Client: What is the target, and where does the binder sit on it? I have two sequences.

Target: MKTLHGRCIRRWKLRFKDICDSKVSSYFRKRDLKGFCRESGVITADAMIEDMAFNNAKFDFDGEYHGWSPEFSKFFDENREKYITEAHLFLNEEATNDEIDDLIEEEISNWN

Starting minibinder: MDIDFDKFINYSAKEAAEKIVKELLEQAPDSIKPKIEKLYEKLIKLYKKMKRNSAIPVILYVLLQLEEL

Co-folded model of the target and the binder:
């Protein structure tokens, strides 16, 4: 079974595969790039999960997607594990490669 | 241009950016030096906003930018 985290890591590796295959050493690719993509992929997956968990909790809290409040913050903290778990299971099944790639491109664009 | 990026891996992001740009300017024809100087300005912005002090995203960013030249 492929997890969201493993899928995000793979998409990061694929994003740099072509440019790196012709421009850097095999050692760089196998050690340094792989490590960077693992870390970046975990960050991408965790951000997807947290964002969905937060939005789902916000919707349950007041029926709309509104901004932060102390009362919502307490509600989310008390129910965090539930919303995180549900978001993780959903994204394991439903996240598309295109959605993951879009987030990767957004992150790379923020390097500008 | 022929840069051995492996030698920059263990430097900080700032040091890697400085050393890579130095080598690019040493090898570049005069016609593209302004573009390399512009790349350095972008690299300064990059490493100042990075939380991690790693040369790896600097190297990857340089590779992406050089592809556009």
């Amino acid at each position: 079974m492929k997890t969201l985290h493993g899928r995000c890591i793979r998409r990061w590796k694929l994003r740099f595969k072509d440019i790196c295959d012709s421009k850097v050493s095999s050692y760089f690719r196998k050690r340094d790039l792989k490590g960077f993509c693992r870390e970046s992929g975990v960050i991408t997956a965790d951000a997807m999960i947290e964002d969905m968990a937060f939005n789902n909790a916000k919707f349950d809290f007041d029926g709309e997607y509104h901004g932060w409040s102390p009362e919502f913050s307490k509600f989310f903290d008390e129910n965090r594990e539930k919303y995180i778990t549900e978001a993780h299971l959903f994204l394991n099944e439903e996240a598309t490669n295109d959605e993951i790639d879009d987030l990767i491109e957004e992150e790379i664009s923020n390097w500008n | 241009m022929d840069i051995d990026f492996d030698k920059f891996i263990n430097y900080s992001a700032k040091e890697a950016a400085e050393k890579i740009v130095k080598e690019l300017l040493e090898q570049a024809p005069d016609s593209i030096k302004p573009k390399i100087e512009k790349l350095y300005e972008k690299l300064i912005k990059l490493y100042k906003k990075m939380k991690r002090n790693s040369a790896i995203p600097v190297i990857l960013y340089v590779l992406l930018q050089l592809e556009e030249l």

Consultant: The target is a phage protein. The 69-residue binder covers a mostly helical site, where the target's hydrophobic F16, I19, F28, L33, F36 and W111 lie alongside polar residues such as S25, D32, E39 and N112. Every structure and binding outcome here comes from prediction rather than measurement.

Client: The binder's I56, in helix 4, rests against the target's F28, D32 and F36. How does I56→R change binding?

Consultant: It sharply erodes predicted binding, so the starting sequence remains the working design. The mutant has no reliable placement on the target. Probably a long, charged arginine is a poor substitute for a compact hydrocarbon beside aromatic rings.

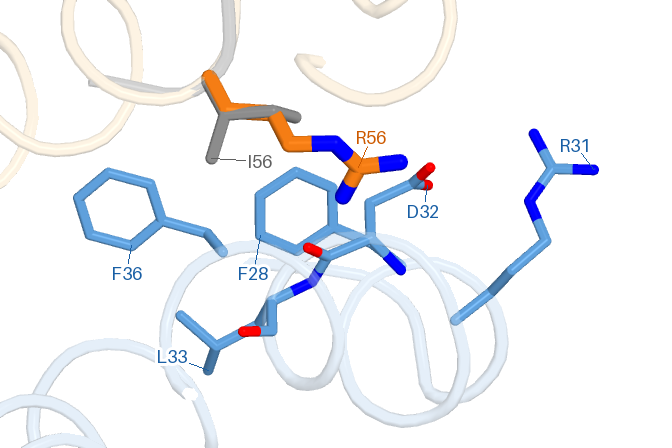
I56→R, laid onto the earlier design's pose, with the old side chain gray, the new one orange, and target residues including F28, D32 and F36 blue. Throughout, dashed lines are the polar contacts of just the one model drawn; some don't hold up in repeat predictions, and the text doesn't count them.

Client: The binder's K49 hydrogen-bonds to the target backbone at N110 and N112 and leans on W111, while its L63 meets the target's I19 and K23. What is the expected effect of K49→S + L63→A?

Consultant: The pair is expected to diminish binding greatly and is dropped. No convincing complex emerges. Serine may be too short to reach the backbone, and alanine offers less surface for packing, but either loss could be responsible.

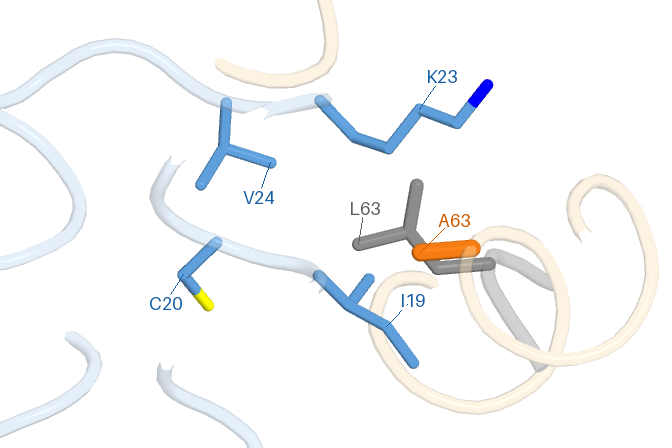
L63→A near the target's I19, C20, K23 and V24.

Client: In the binder's helix 1, I9 touches the target's F28 and D32. Does the I9→F mutant retain less affinity than the working design?

Consultant: No, its predicted affinity is about the same, and it is not adopted. Phenylalanine meets the same partners, while the binder's M50 replaces K49 in packing against the target's W111. The ring seems to fit without adding much.

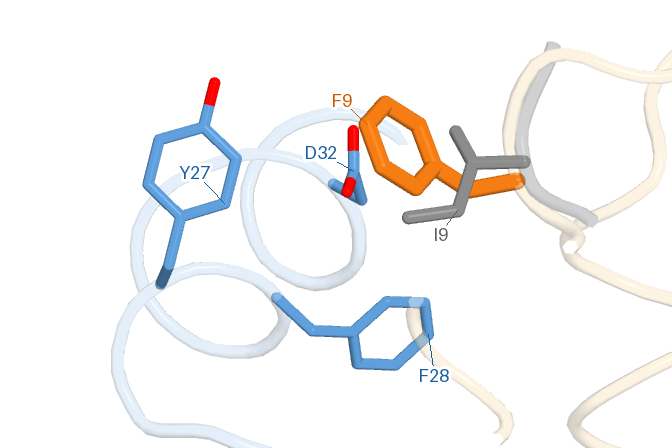
I9→F beside the target's Y27, F28 and D32.

Client: On binder helix 4, Y61 lies against the target's W111 and hydrogen-bonds to N112, and E67 touches the target's I19. What does Y61→I + E67→Y do?

Consultant: It erodes modelled binding severely and is set aside. The arrangement is too uncertain to show new contacts. Isoleucine cannot make tyrosine's side-chain hydrogen bond, and a ring at 67 might crowd its neighbours, though the two effects cannot be separated.

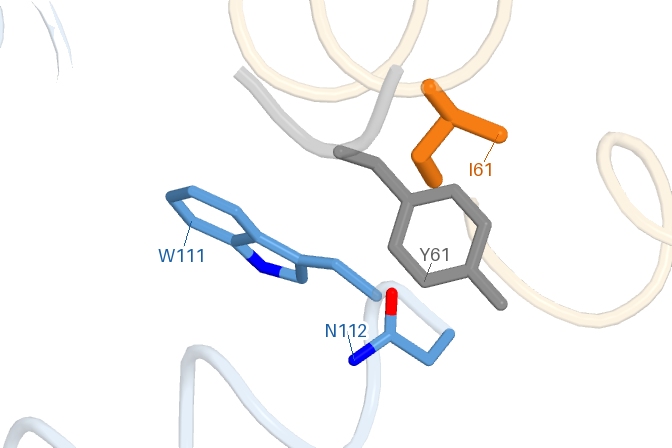
Y61→I with the target's W111 and N112.

Client: What should I expect from Y61→N alone, replacing that same partner of the target's W111 and N112?

Consultant: Expect diminished binding, so tyrosine stays. Asparagine still touches W111, but the bond to N112 disappears, as does the packing of the binder's K49 on W111. Polarity alone appears insufficient, and tyrosine's reach and broad ring probably both help.

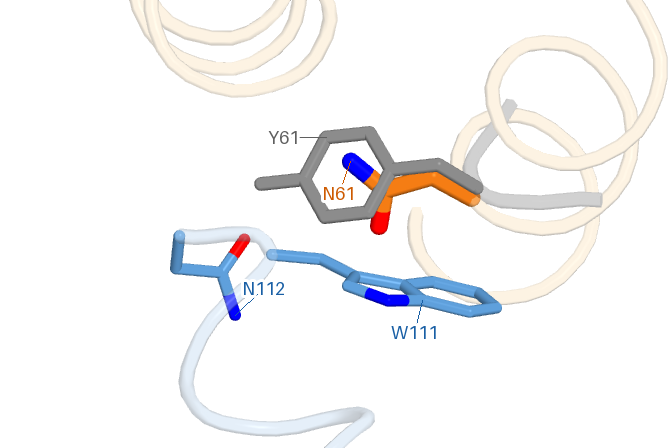
Y61→N with the target's W111 and N112.

Client: The binder's L60, in helix 4, nestles among the target's F16, L33, F36 and W111. Does L60→F retain less affinity?

Consultant: Yes, far less is predicted, and leucine is kept. The mutant finds no dependable binding position. Since both residues are hydrophobic, the likely trouble is fitting a larger, rigid ring into this pocket.

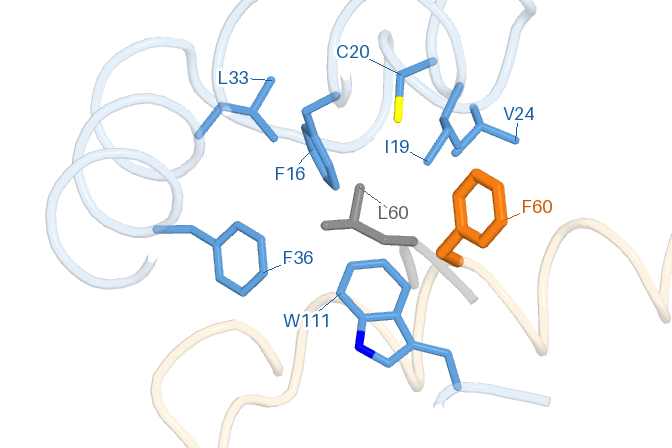
L60→F among target residues including F16, L33, F36 and W111.

Client: In binder helix 3, L46 contacts the target's W111. How does L46→F change binding?

Consultant: It boosts predicted binding and enters the working design. F46 still meets W111, and the binder's L60 and L64 gain contact with the target's F28 and W111, respectively. Meanwhile, the binder's I9, K49 and I56 stop packing against D32, W111 and F36, in that order. An aromatic ring may suit tryptophan's flat surface better, although the wider rearrangement could also contribute.

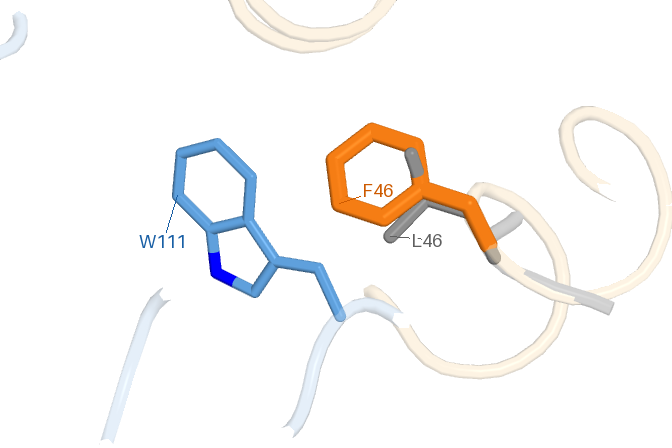
L46→F next to the target's W111.

Client: I3, in a binder loop, only grazes the target's K23. What is the expected effect of I3→V?

Consultant: Essentially none is expected, and the working design stands. Valine makes no lasting contact with the target, which suggests that the original touch matters little.

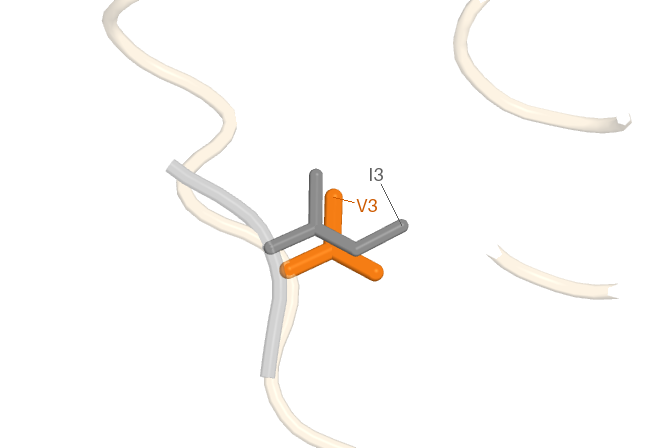
I3→V, with no target residue near enough to be drawn.

Client: E37, in binder helix 3, has no stable partner on the target. Does E37→Q retain less affinity?

Consultant: No, computed affinity stays about level, so E37 remains. Glutamine does not engage the target either, and the charge here seems unimportant to the interface.

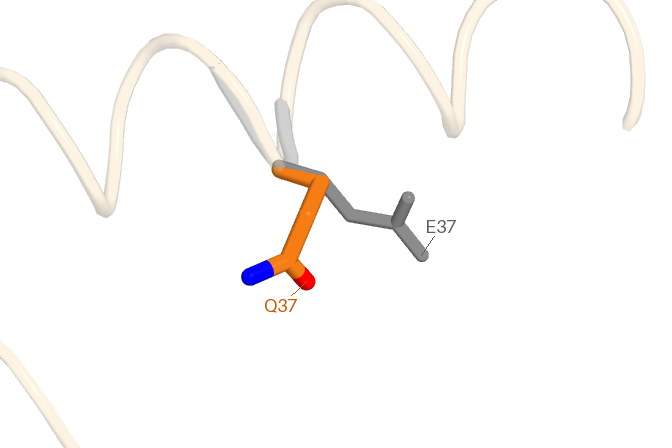
E37→Q, with no target residue within drawing distance.

Client: The binder's L60 now sits against the target's F16, F28, L33 and F36. What does L60→E do to binding?

Consultant: It erodes predicted binding drastically and is discarded. There is no trustworthy bound structure to inspect. Burying a carboxylate among these hydrophobic side chains would presumably strip away its water without supplying a compensating partner.

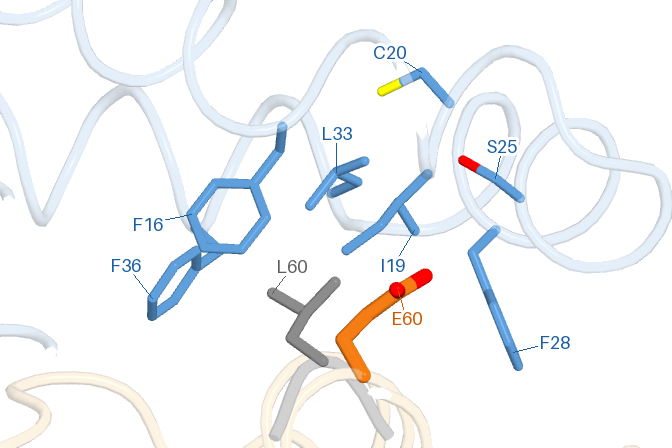
L60→E among target residues including F16, F28, L33 and F36.

Client: The binder's loop residue R52 forms a salt bridge with the target's E39 and rests on F36. What is expected of R52→K?

Consultant: It is expected to enhance binding, and it is carried forward. Lysine keeps the salt bridge but gives up the F36 contact. Its smaller charged tip may be easier to accommodate, though the contacts alone do not explain the gain.

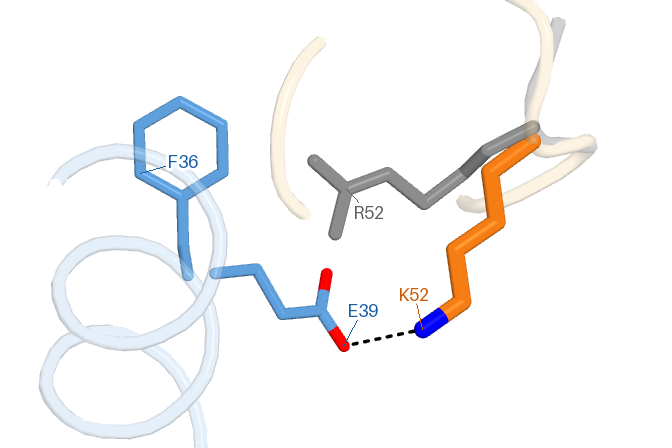
R52→K near the target's F36 and E39.

Client: The binder's I9 now touches the target's F28, while Y40, in binder helix 3, has no persistent target contact. Does I9→T + Y40→K retain less affinity?

Consultant: No, it is predicted to hold more, and both mutations join the working design. T9 still meets F28, and K40 stays off the target. The binder's K49 gains a hydrogen bond to the target's W111 backbone, its P57 gains contact with F36, and its F5 loses contact with V24. A subtle change in seating may be the benefit, but neither mutation can be credited alone.

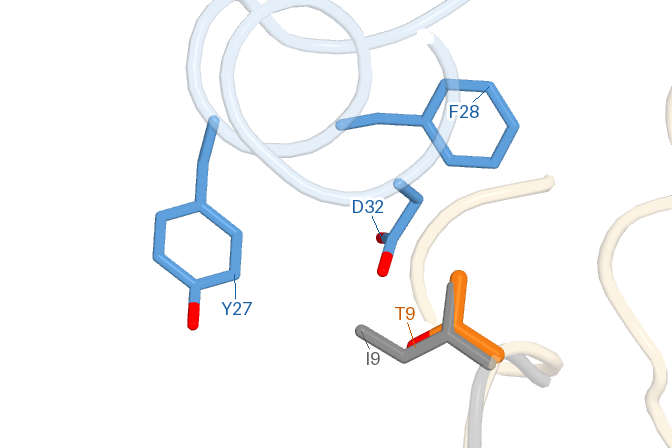
I9→T beside the target's Y27, F28 and D32.

Client: With the binder's T9 on the target's F28 and its K52 paired with E39, how does T9→I + K52→F change binding?

Consultant: It erodes computed binding, so T9 and K52 stay. Isoleucine keeps the F28 contact, but phenylalanine forfeits the salt bridge and merely brushes the target's F36. The binder's K49 also loses its bond to the W111 backbone, although its M50 and I56 pick up packing on W111 and F36, respectively. The missing charge pair is a plausible cause, but position 9 may share the blame.

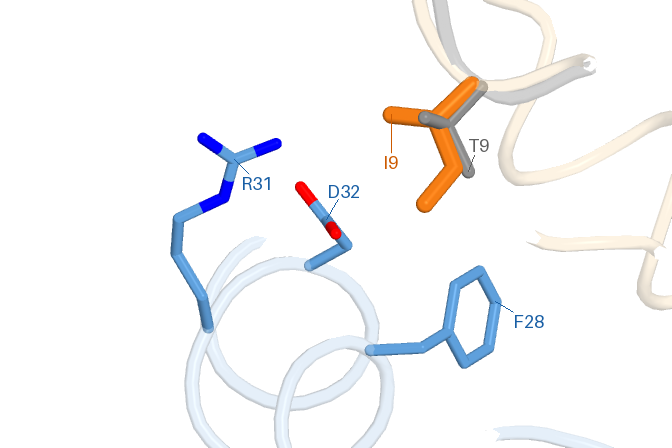
T9→I beside the target's F28, R31 and D32.

Client: In binder helix 1, D6 sits against the target's S25 and hydrogen-bonds to its side chain and backbone. In helix 4, I59 touches the target's F28. What is the expected effect of D6→L + I59→M?

Consultant: Binding is expected to fall steeply, and neither mutation is kept. L6 contacts the target's Y27 instead of S25, M59 stays on F28, and the binder's I56 gains contact with F36. Leucine cannot reproduce aspartate's hydrogen bonds, which is the likeliest explanation, although methionine's part is unresolved.

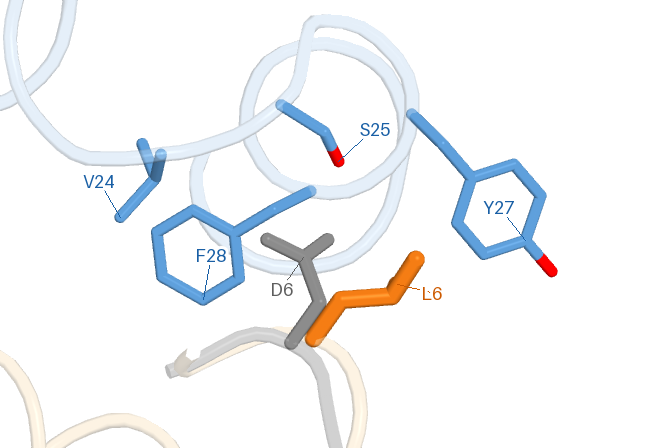
D6→L near the target's V24, S25, Y27 and F28.

Client: On binder helix 4, P57 meets the target's F36, and Y61 still engages W111 and N112. Does P57→M + Y61→S retain less affinity?

Consultant: Yes, it retains less in the prediction, leaving the working design unchanged. M57 reaches both F36 and W111, and the binder's L60 also gains W111. However, serine hardly reaches W111 and makes no bond to N112, and the binder's K49 loses its bond to the W111 backbone. The added packing apparently cannot replace tyrosine, consistent with Y61→N, though losing proline could matter too.

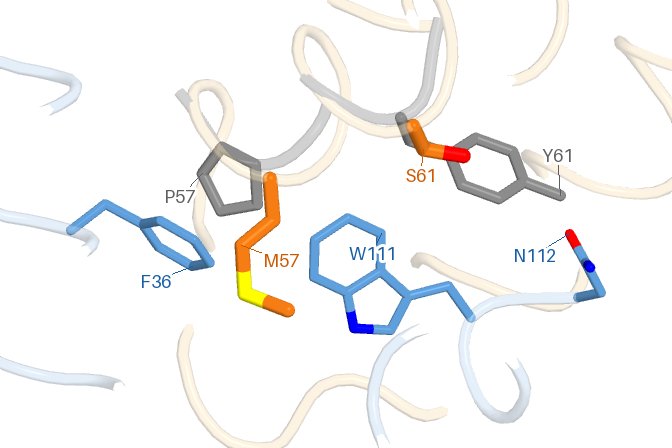
P57→M + Y61→S with the target's F36, W111 and N112.

Client: In this working design, L60 is still surrounded by the target's F16, F28, L33 and F36. How does L60→F change binding here?

Consultant: It erodes predicted binding heavily and is again rejected. This time the ring has a modelled position, touching all those residues plus the target's C20, while the binder's I56 loses contact with F28. The extra bulk may disturb neighbouring packing, so touching more residues need not mean fitting better.

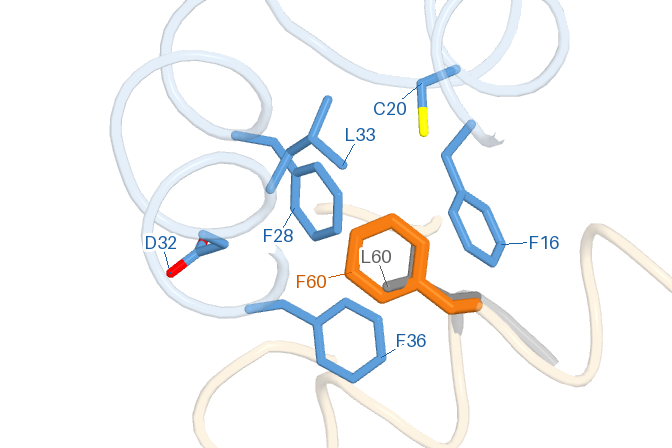
L60→F among target residues including F16, C20, F28, L33 and F36.

Client: Which design comes out best overall?

Consultant: The one carrying I9→T + Y40→K + L46→F + R52→K. It is predicted to bind far better than the starting design, and its interface is modelled with confidence.

Final sequence: MDIDFDKFTNYSAKEAAEKIVKELLEQAPDSIKPKIEKLKEKLIKFYKKMKKNSAIPVILYVLLQLEEL

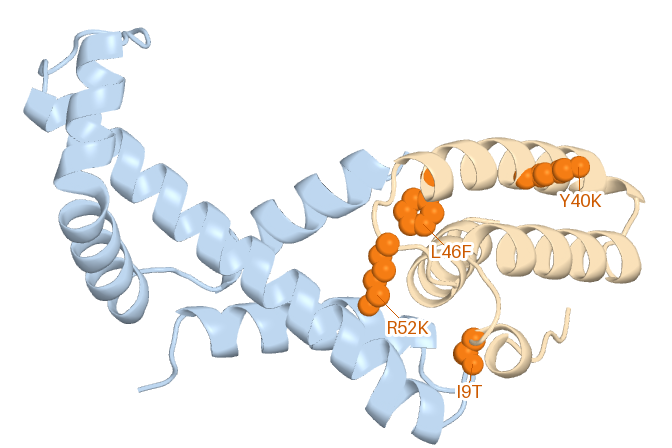
The whole final complex, with the target pale blue, the binder pale orange, and side chains that differ from the start as orange spheres.

Client: So what does this target want from a binder?

Consultant: The predictions favor a closely fitting hydrophobic face on binder helix 4. Leucine at 60 sits among the target's F16, F28, L33 and F36, with isoleucine at 56 against F28 and D32. The binder's P57, I59, L63 and L64 extend that face, although no mutant isolates their contributions. Beside the target's W111, the predictions prefer aromatic residues: phenylalanine at binder position 46, and tyrosine at 61, which also hydrogen-bonds to N112.

Around that core, the favored design has aspartate at 6 for the target's S25, lysine at 49 for the backbone of N110 to N112, and lysine rather than arginine at 52 for E39. Support for the binder's D6 and K49 comes from paired mutations, as does support for T9 and K40, so their individual roles are less certain.

The predictions argue against arginine at 56, either a negative charge or a bulky ring at 60, smaller replacements for Y61, and combinations that trade the surrounding hydrogen bonds or salt bridge for extra hydrophobic contact.